# Side-chain swaps in a minibinder against ribosomal protein bS20

The binder covers a helical surface of small ribosomal subunit protein bS20 from Thermomicrobium roseum, where arginines and lysines surround exposed leucine, methionine and aromatic side chains. Every structure and outcome described here is a prediction, and none rests on a measurement.

Target sequence: MPNTKSAARALRRSERRRLRNRMWRSMARTFIKKARKLMEAGDLEAAARVIGDAISTLDRAAAKGAIHKNNAARRKSRLMKRFNALVKARLQQGQEQST

Starting binder, 88 residues: SDELYELLKEEAKELIKYKRKKGMPYYEDDRDFLKDALYRVIAGDDSDGEEDKEEKFSKEEREKLEKGFEKFIDEVIEEVNEEEAANQ

In the starting design, binder helix 1 runs from target Arg12 past Leu19, Met23 and Trp24 to Met27. The next loop reaches target Phe31 and Asp53, helix 2 lies against target Ser26 and Thr30, and an acidic loop beyond it meets several target arginines. Each variant is made from the best design so far, the incumbent, and compared with it. Swapped residues always belong to the binder.

Variant 1. With aspartate in place of Glu28, tyrosine in place of Asp36 and phenylalanine in place of Glu51, predicted affinity falls. In the incumbent, Asp36 on helix 2 hydrogen-bonds to target Thr30, while in the loops Glu28 grazes target Lys34 and Glu51 has no lasting partner. The variant cannot be placed reliably on the target, so contacts do not explain the result.

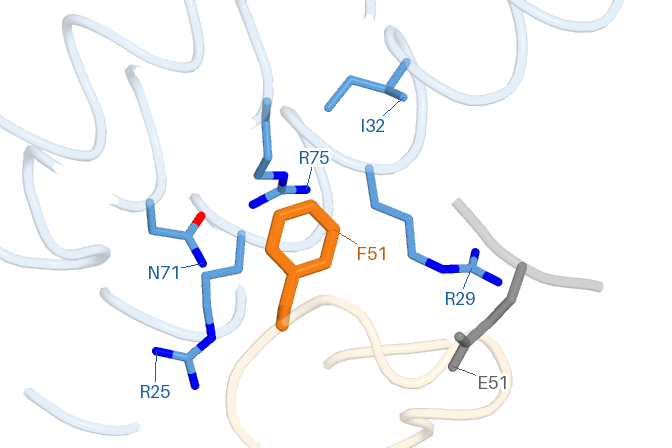
Phenylalanine in place of Glu51, overlaid on the earlier pose near target Arg25, Arg29 and Arg75, with the old side chain gray, the new one orange and target residues blue. Here and below, any dashes link polar atoms that lie close in one sampled model; a bond that most other predictions lack is treated as absent in the text.

Variant 2. Tryptophan in place of Ala12, with threonine in place of both Lys22 and Asp36, is inferior by the score. On helix 1, Ala12 and Lys22 originally only brush target Met23 and Ser56, respectively. The new binding mode is uncertain, and although Asp36 is again replaced, its effect is not isolated.

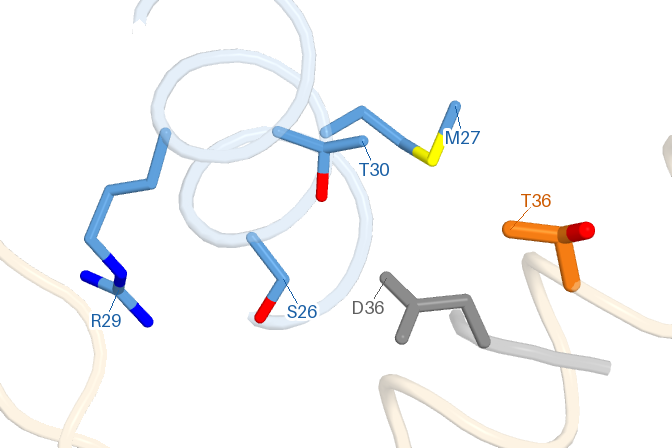
Threonine in place of Asp36, beside target Ser26, Met27, Arg29 and Thr30.

Variant 3. With lysine in place of Leu4, serine in place of Arg40 and asparagine in place of Gly44, predicted affinity rises sharply. Arg40 on helix 2 holds a positive charge near target Arg29 and Lys33; serine removes it, stays against target Ser26 and hydrogen-bonds to Thr30. Loop residue Asn44 bonds through its backbone to target Arg22, whereas Lys4 gives up the leucine's contact with target Leu19. Relief of charge repulsion plausibly contributes, though the swaps are not tested separately. All three are carried forward.

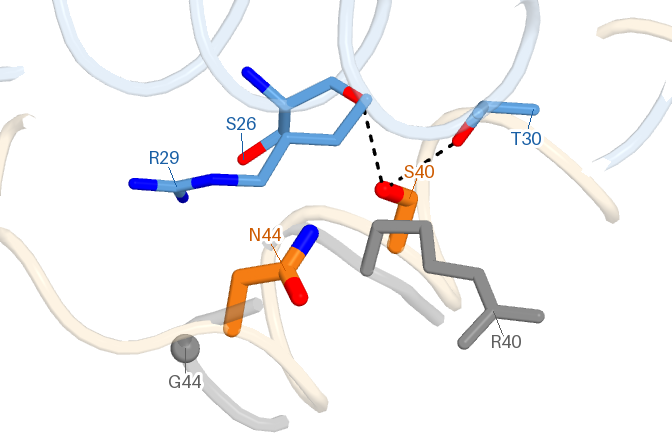
Serine in place of Arg40 and asparagine in place of Gly44, near target Ser26, Arg29 and Thr30, with the old binder overlaid on the new pose.

Variant 4. Phenylalanine in place of Leu7 and glutamine in place of Asn44 make a design far inferior by the score. Phe7 on helix 1 keeps target Arg16 and adds Leu19. Gln44 reaches target Ser26 and Arg29 but lacks the backbone bond to Arg22, and binder Tyr18 loses target Trp24 and Thr57. These losses may outweigh the added packing and new salt bridges elsewhere.

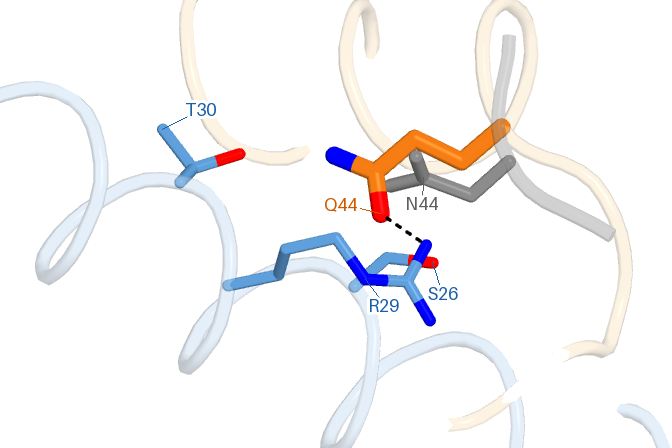
Glutamine in place of Asn44, beside target Ser26, Arg29 and Thr30.

Variant 5. With tyrosine in place of Glu11 and lysine in place of Ala37, predicted affinity falls steeply. Glu11 on helix 1 lies against target Arg20 and Met23, and Ala37 on helix 2 against target Met27. No dependable complex emerges for the variant, so crowding or a charge beside the methionine is only a possible cause.

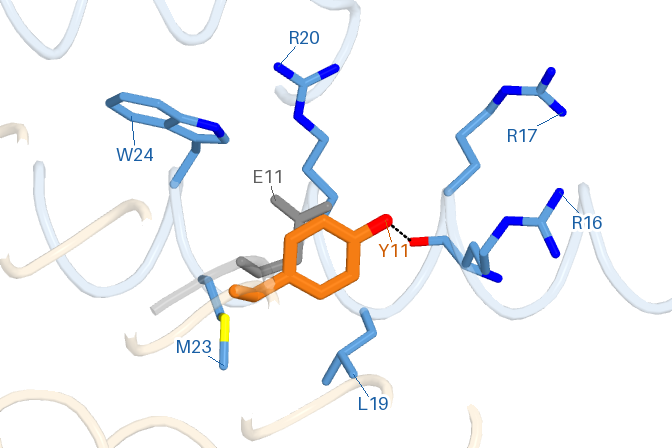
Tyrosine in place of Glu11, among target Arg16, Leu19, Arg20 and Met23.

Variant 6. Phenylalanine in place of Glu11, paired with aspartate in place of Asn44, is markedly inferior by the score. The swaps remove an acid beside target Arg20 and add one at the loop position bonded to target Arg22. The resulting placement is too uncertain to show which matters.

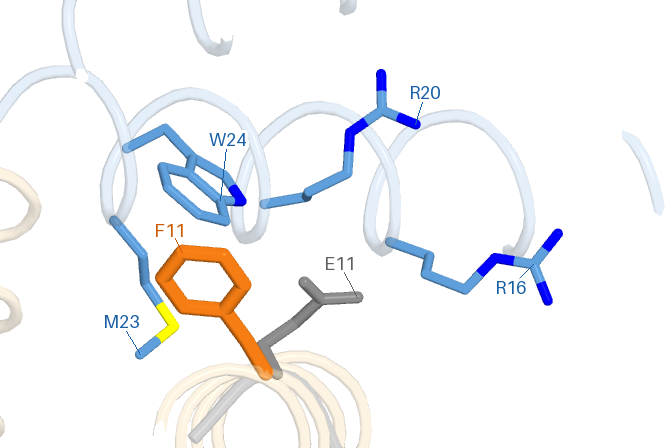
Phenylalanine in place of Glu11, superimposed on the earlier pose near target Arg16, Arg20, Met23 and Trp24.

Variant 7. Lysine in place of Met24 and tryptophan in place of Asn44 bring a large fall in predicted affinity. Met24, in the loop after helix 1, rests on target Phe31 and Asp53, whereas lysine merely skims target Arg49. Trp44 retains the backbone bond and adds contacts with target Arg29, Thr30 and Lys33. Lost packing on target Phe31, which binder Tyr26 also leaves, may offset those additions.

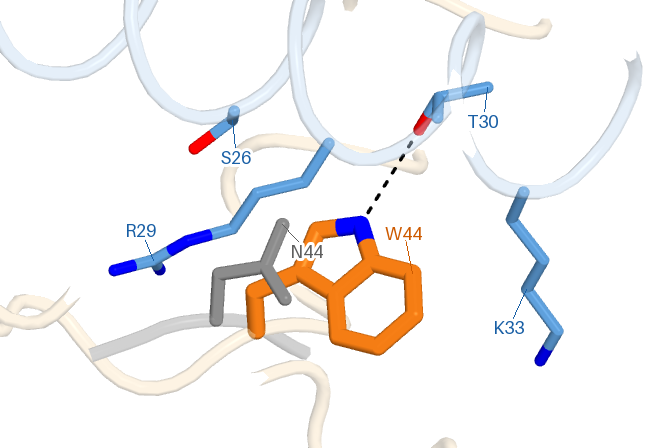
Tryptophan in place of Asn44, beside target Ser26, Arg29, Thr30 and Lys33.

Variant 8. With lysine in place of Phe33 and glutamate in place of Asn44, the design is far inferior by the score. Lys33 on helix 2 keeps the ring's contact with target Met27 and hydrogen-bonds to Thr30 and the Ser26 backbone, but Glu44 scarcely reaches target Arg22. A charge beside methionine and the missing backbone bond are both plausible costs.

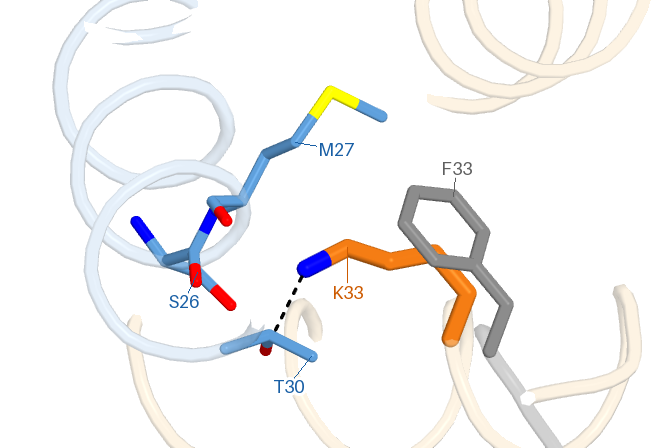
Lysine in place of Phe33, near target Ser26, Met27 and Thr30, with the old binder overlaid on the new pose.

Variant 9. With isoleucine in place of Met24 and leucine in place of Ser40, predicted affinity falls substantially. The branched isoleucine hardly reaches target Phe31 and Asp53. Leu40 sits against target Ser26 and Thr30 and bonds to Ser26 through its backbone, but has no hydroxyl to offer Thr30. Binder Lys22 also loses its salt bridge to target Asp53, and either swap could be responsible for the fall.

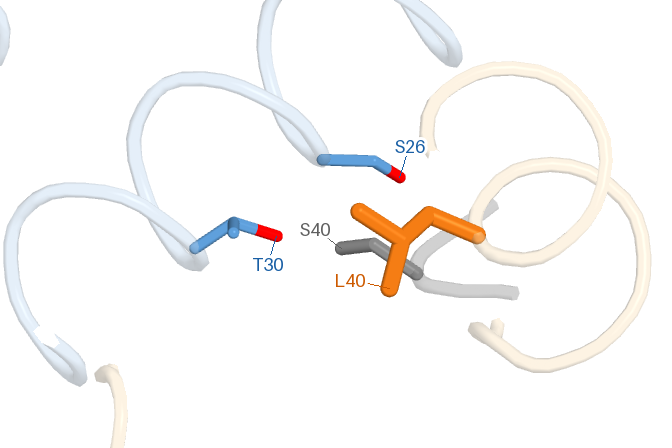
Leucine in place of Ser40, beside target Ser26 and Thr30.

Variant 10. Aspartate in place of each of Tyr26, Ser40 and Ser47 is inferior by the score. Loop residue Tyr26 covers target Phe31, Lys34 and Val50 and hydrogen-bonds to Asp53; aspartate keeps only Val50 and pairs with target Arg49. Asp40 forms a salt bridge with target Arg29, while Asp47 trades a backbone bond to that arginine for contact with target Arg25. The new charge pairs apparently do not repay what is lost.

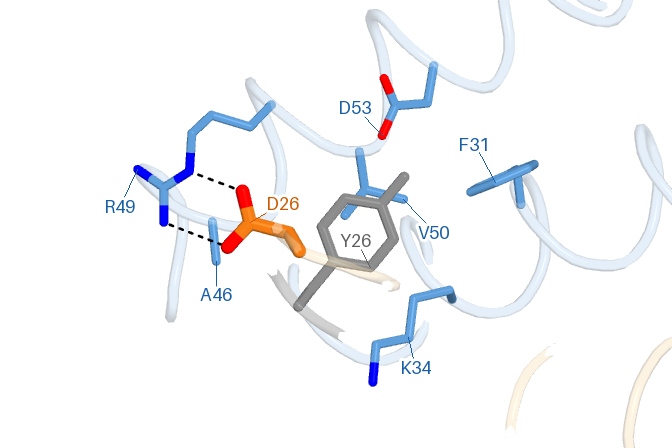
Aspartate in place of Tyr26, among target Phe31, Lys34, Arg49, Val50 and Asp53.

Variant 11. With tryptophan in place of Tyr18 and leucine in place of Met24, predicted affinity rises. Trp18 on helix 1 keeps target Trp24 and Arg60 and adds Ser56, without the tyrosine's hydrogen bonds to target Thr57. Leu24 retains target Asp53 but not Phe31, and binder Pro25 and Tyr26 settle against target Arg49. The broader ring may fill its site better, although the leucine could also contribute. Both swaps join the incumbent.

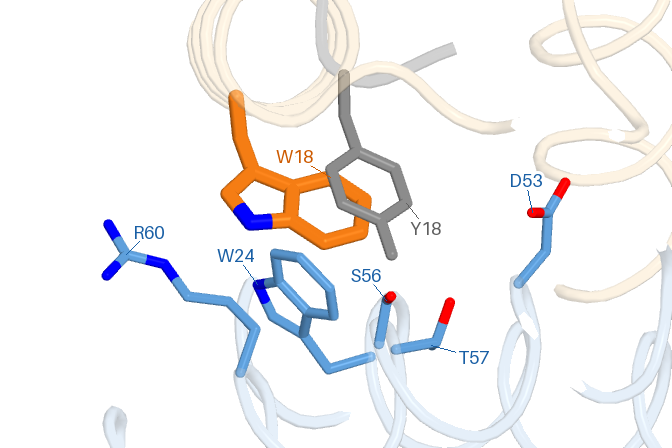
Tryptophan in place of Tyr18, among target Trp24, Ser56, Thr57 and Arg60.

Variant 12. Glycine in place of Leu15, serine in place of Tyr26 and alanine in place of Val80 leave the design greatly inferior by the score. Glycine on helix 1 nearly abandons the leucine's partners, target Trp24 and Met27, and serine keeps none of the tyrosine's contacts with target Lys34, Arg49, Val50 and Asp53. Position 80 on helix 3 stays outside the interface. The binder shifts, probably because both packing sites are weakened.

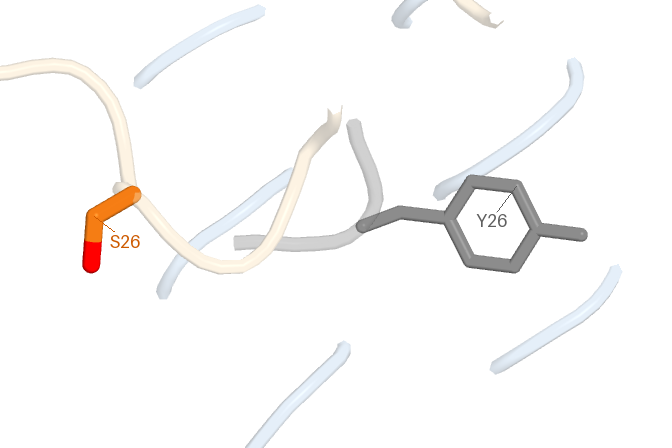
Serine in place of Tyr26, with the old binder overlaid on the new pose and no target residue near enough to draw.

Variant 13. With lysine in place of both Glu6 and Glu78, and glycine in place of Leu15, predicted affinity falls sharply. Positions 6 and 78 have no stable target partner before or after, while Gly15 loses target Met27 and only brushes Trp24. Glycine, which removes packing and tends to destabilize helices, is the likeliest cause, though added positive charge may also count against a basic target.

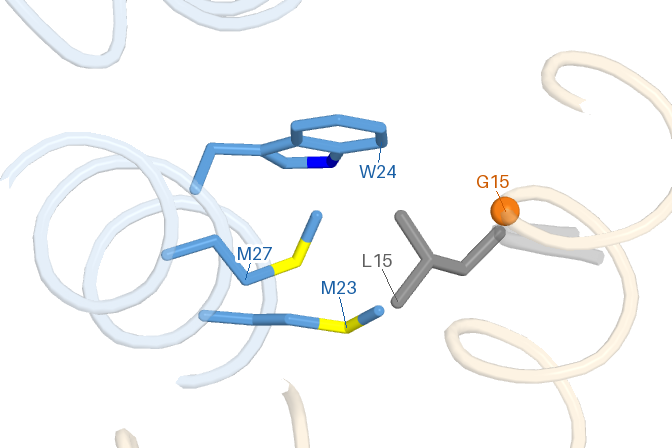
Glycine in place of Leu15, beside target Met23, Trp24 and Met27.

Variant 14. Phenylalanine in place of both Trp18 and Glu51 proves far inferior by the score. Phe18 keeps target Trp24 and Arg60 but exchanges Ser56 for Met27. Phe51 lies against target Arg25, Arg29 and Ile67, where glutamate only grazes Arg29, and binder Tyr27 loses its backbone bond to target Asp53. The smaller ring or the lost acid may matter, but the contacts do not clearly explain so large a drop.

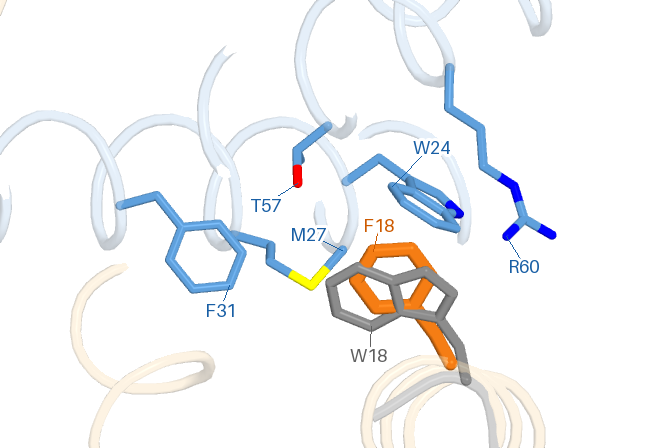
Phenylalanine in place of Trp18, near target Trp24, Met27 and Arg60, with the old binder overlaid on the new pose.

Variant 15. With tyrosine in place of Glu11, isoleucine in place of Glu51 and glutamate in place of Asp52, predicted affinity falls heavily. In this incumbent, Glu11 forms a salt bridge with target Arg16 and lies along Leu19, Arg20 and Met23; tyrosine keeps only Met23. Ile51 meets target Arg22, and Glu52 lacks the aspartate's salt bridge to target Arg36. The binder moves and its Trp18 leaves target Trp24, perhaps because those charge pairs help set its position.

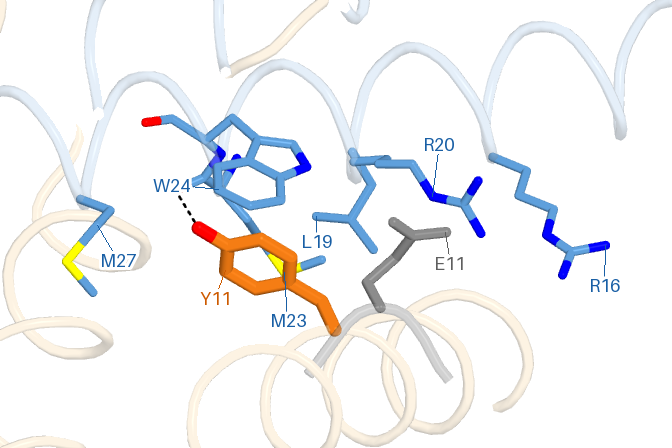
Tyrosine in place of Glu11, near target Arg16, Arg20, Met23 and Trp24.

Variant 16. Glycine in place of both Leu15 and Asn44, with phenylalanine in place of Glu51, is strongly inferior by the score. Gly15 again forfeits most packing on target Trp24 and Met27. Gly44 keeps the backbone bond to target Arg22, but not the contacts that asparagine now makes with target Ser26, Arg29 and Thr30. Phe51 spreads over target Ala28, Arg29, Ile32 and Arg75, apparently without compensating.

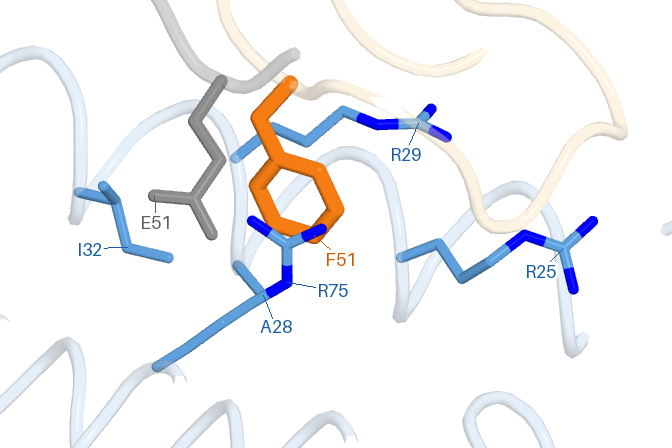
Phenylalanine in place of Glu51, among target Ala28, Arg29, Ile32 and Arg75.

Variant 17. With histidine in place of Tyr27, glutamine in place of Phe33 and glutamate in place of Asp48, predicted affinity falls. Loop residue Tyr27 contacts target Phe31, Lys34 and Asp53, none of which histidine holds. Position 33 moves from target Phe31 to Ser26, Met27 and Thr30, and Glu48 keeps the backbone bond to target Arg75 while adding bonds to His68 and Asn71. The binder shifts, and the result suggests that these polar gains do not replace the aromatic packing.

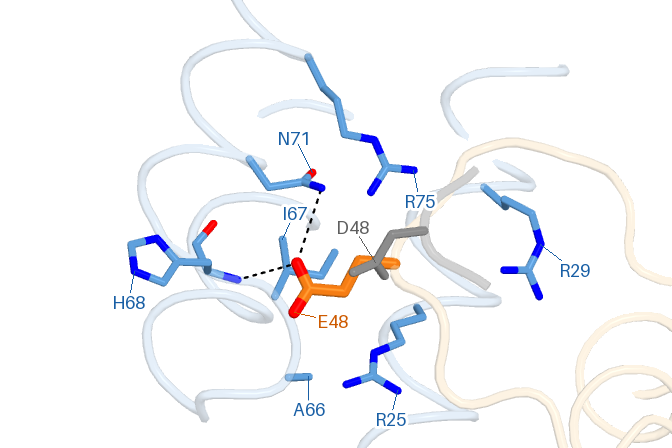
Glutamate in place of Asp48, among target Arg25, Ile67, His68, Asn71 and Arg75.

The best design overall is variant 11, far superior to the start by the score and with a confidently predicted interface. It carries Lys4, Ser40 and Asn44 from variant 3, together with Trp18 and Leu24.

Final binder: SDEKYELLKEEAKELIKWKRKKGLPYYEDDRDFLKDALYSVIANDDSDGEEDKEEKFSKEEREKLEKGFEKFIDEVIEEVNEEEAANQ

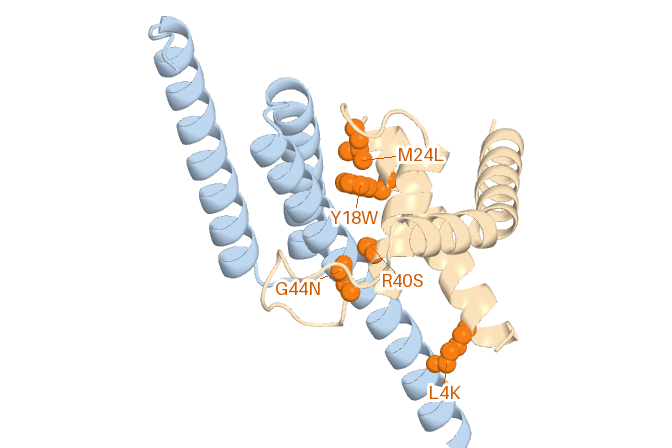
The whole final complex, with the target pale blue, the binder pale orange and side chains that differ from the start as orange spheres.

The predictions favor a binder that covers the target's nonpolar patch with substantial side chains: Leu15 on target Trp24 and Met27, Trp18 against target Trp24 and Arg60, and aromatic Tyr26, Tyr27 and Phe33 around target Phe31, Lys34 and Val50. Along helix 2 and just beyond it they favor compact residues, with Ala37 against target Met27 and neutral, polar Ser40 and Asn44 near target Ser26 and Thr30. Acids suit the basic rim, notably Glu11 at target Arg16 and Asp52 at target Arg36. Because every variant combines swaps, these preferences are inferences. The predictions disfavor positive charge at binder position 40, glycine at 15, aromatic rings at 11, replacement of Asn44, and giving up central aromatic packing for extra polar contacts.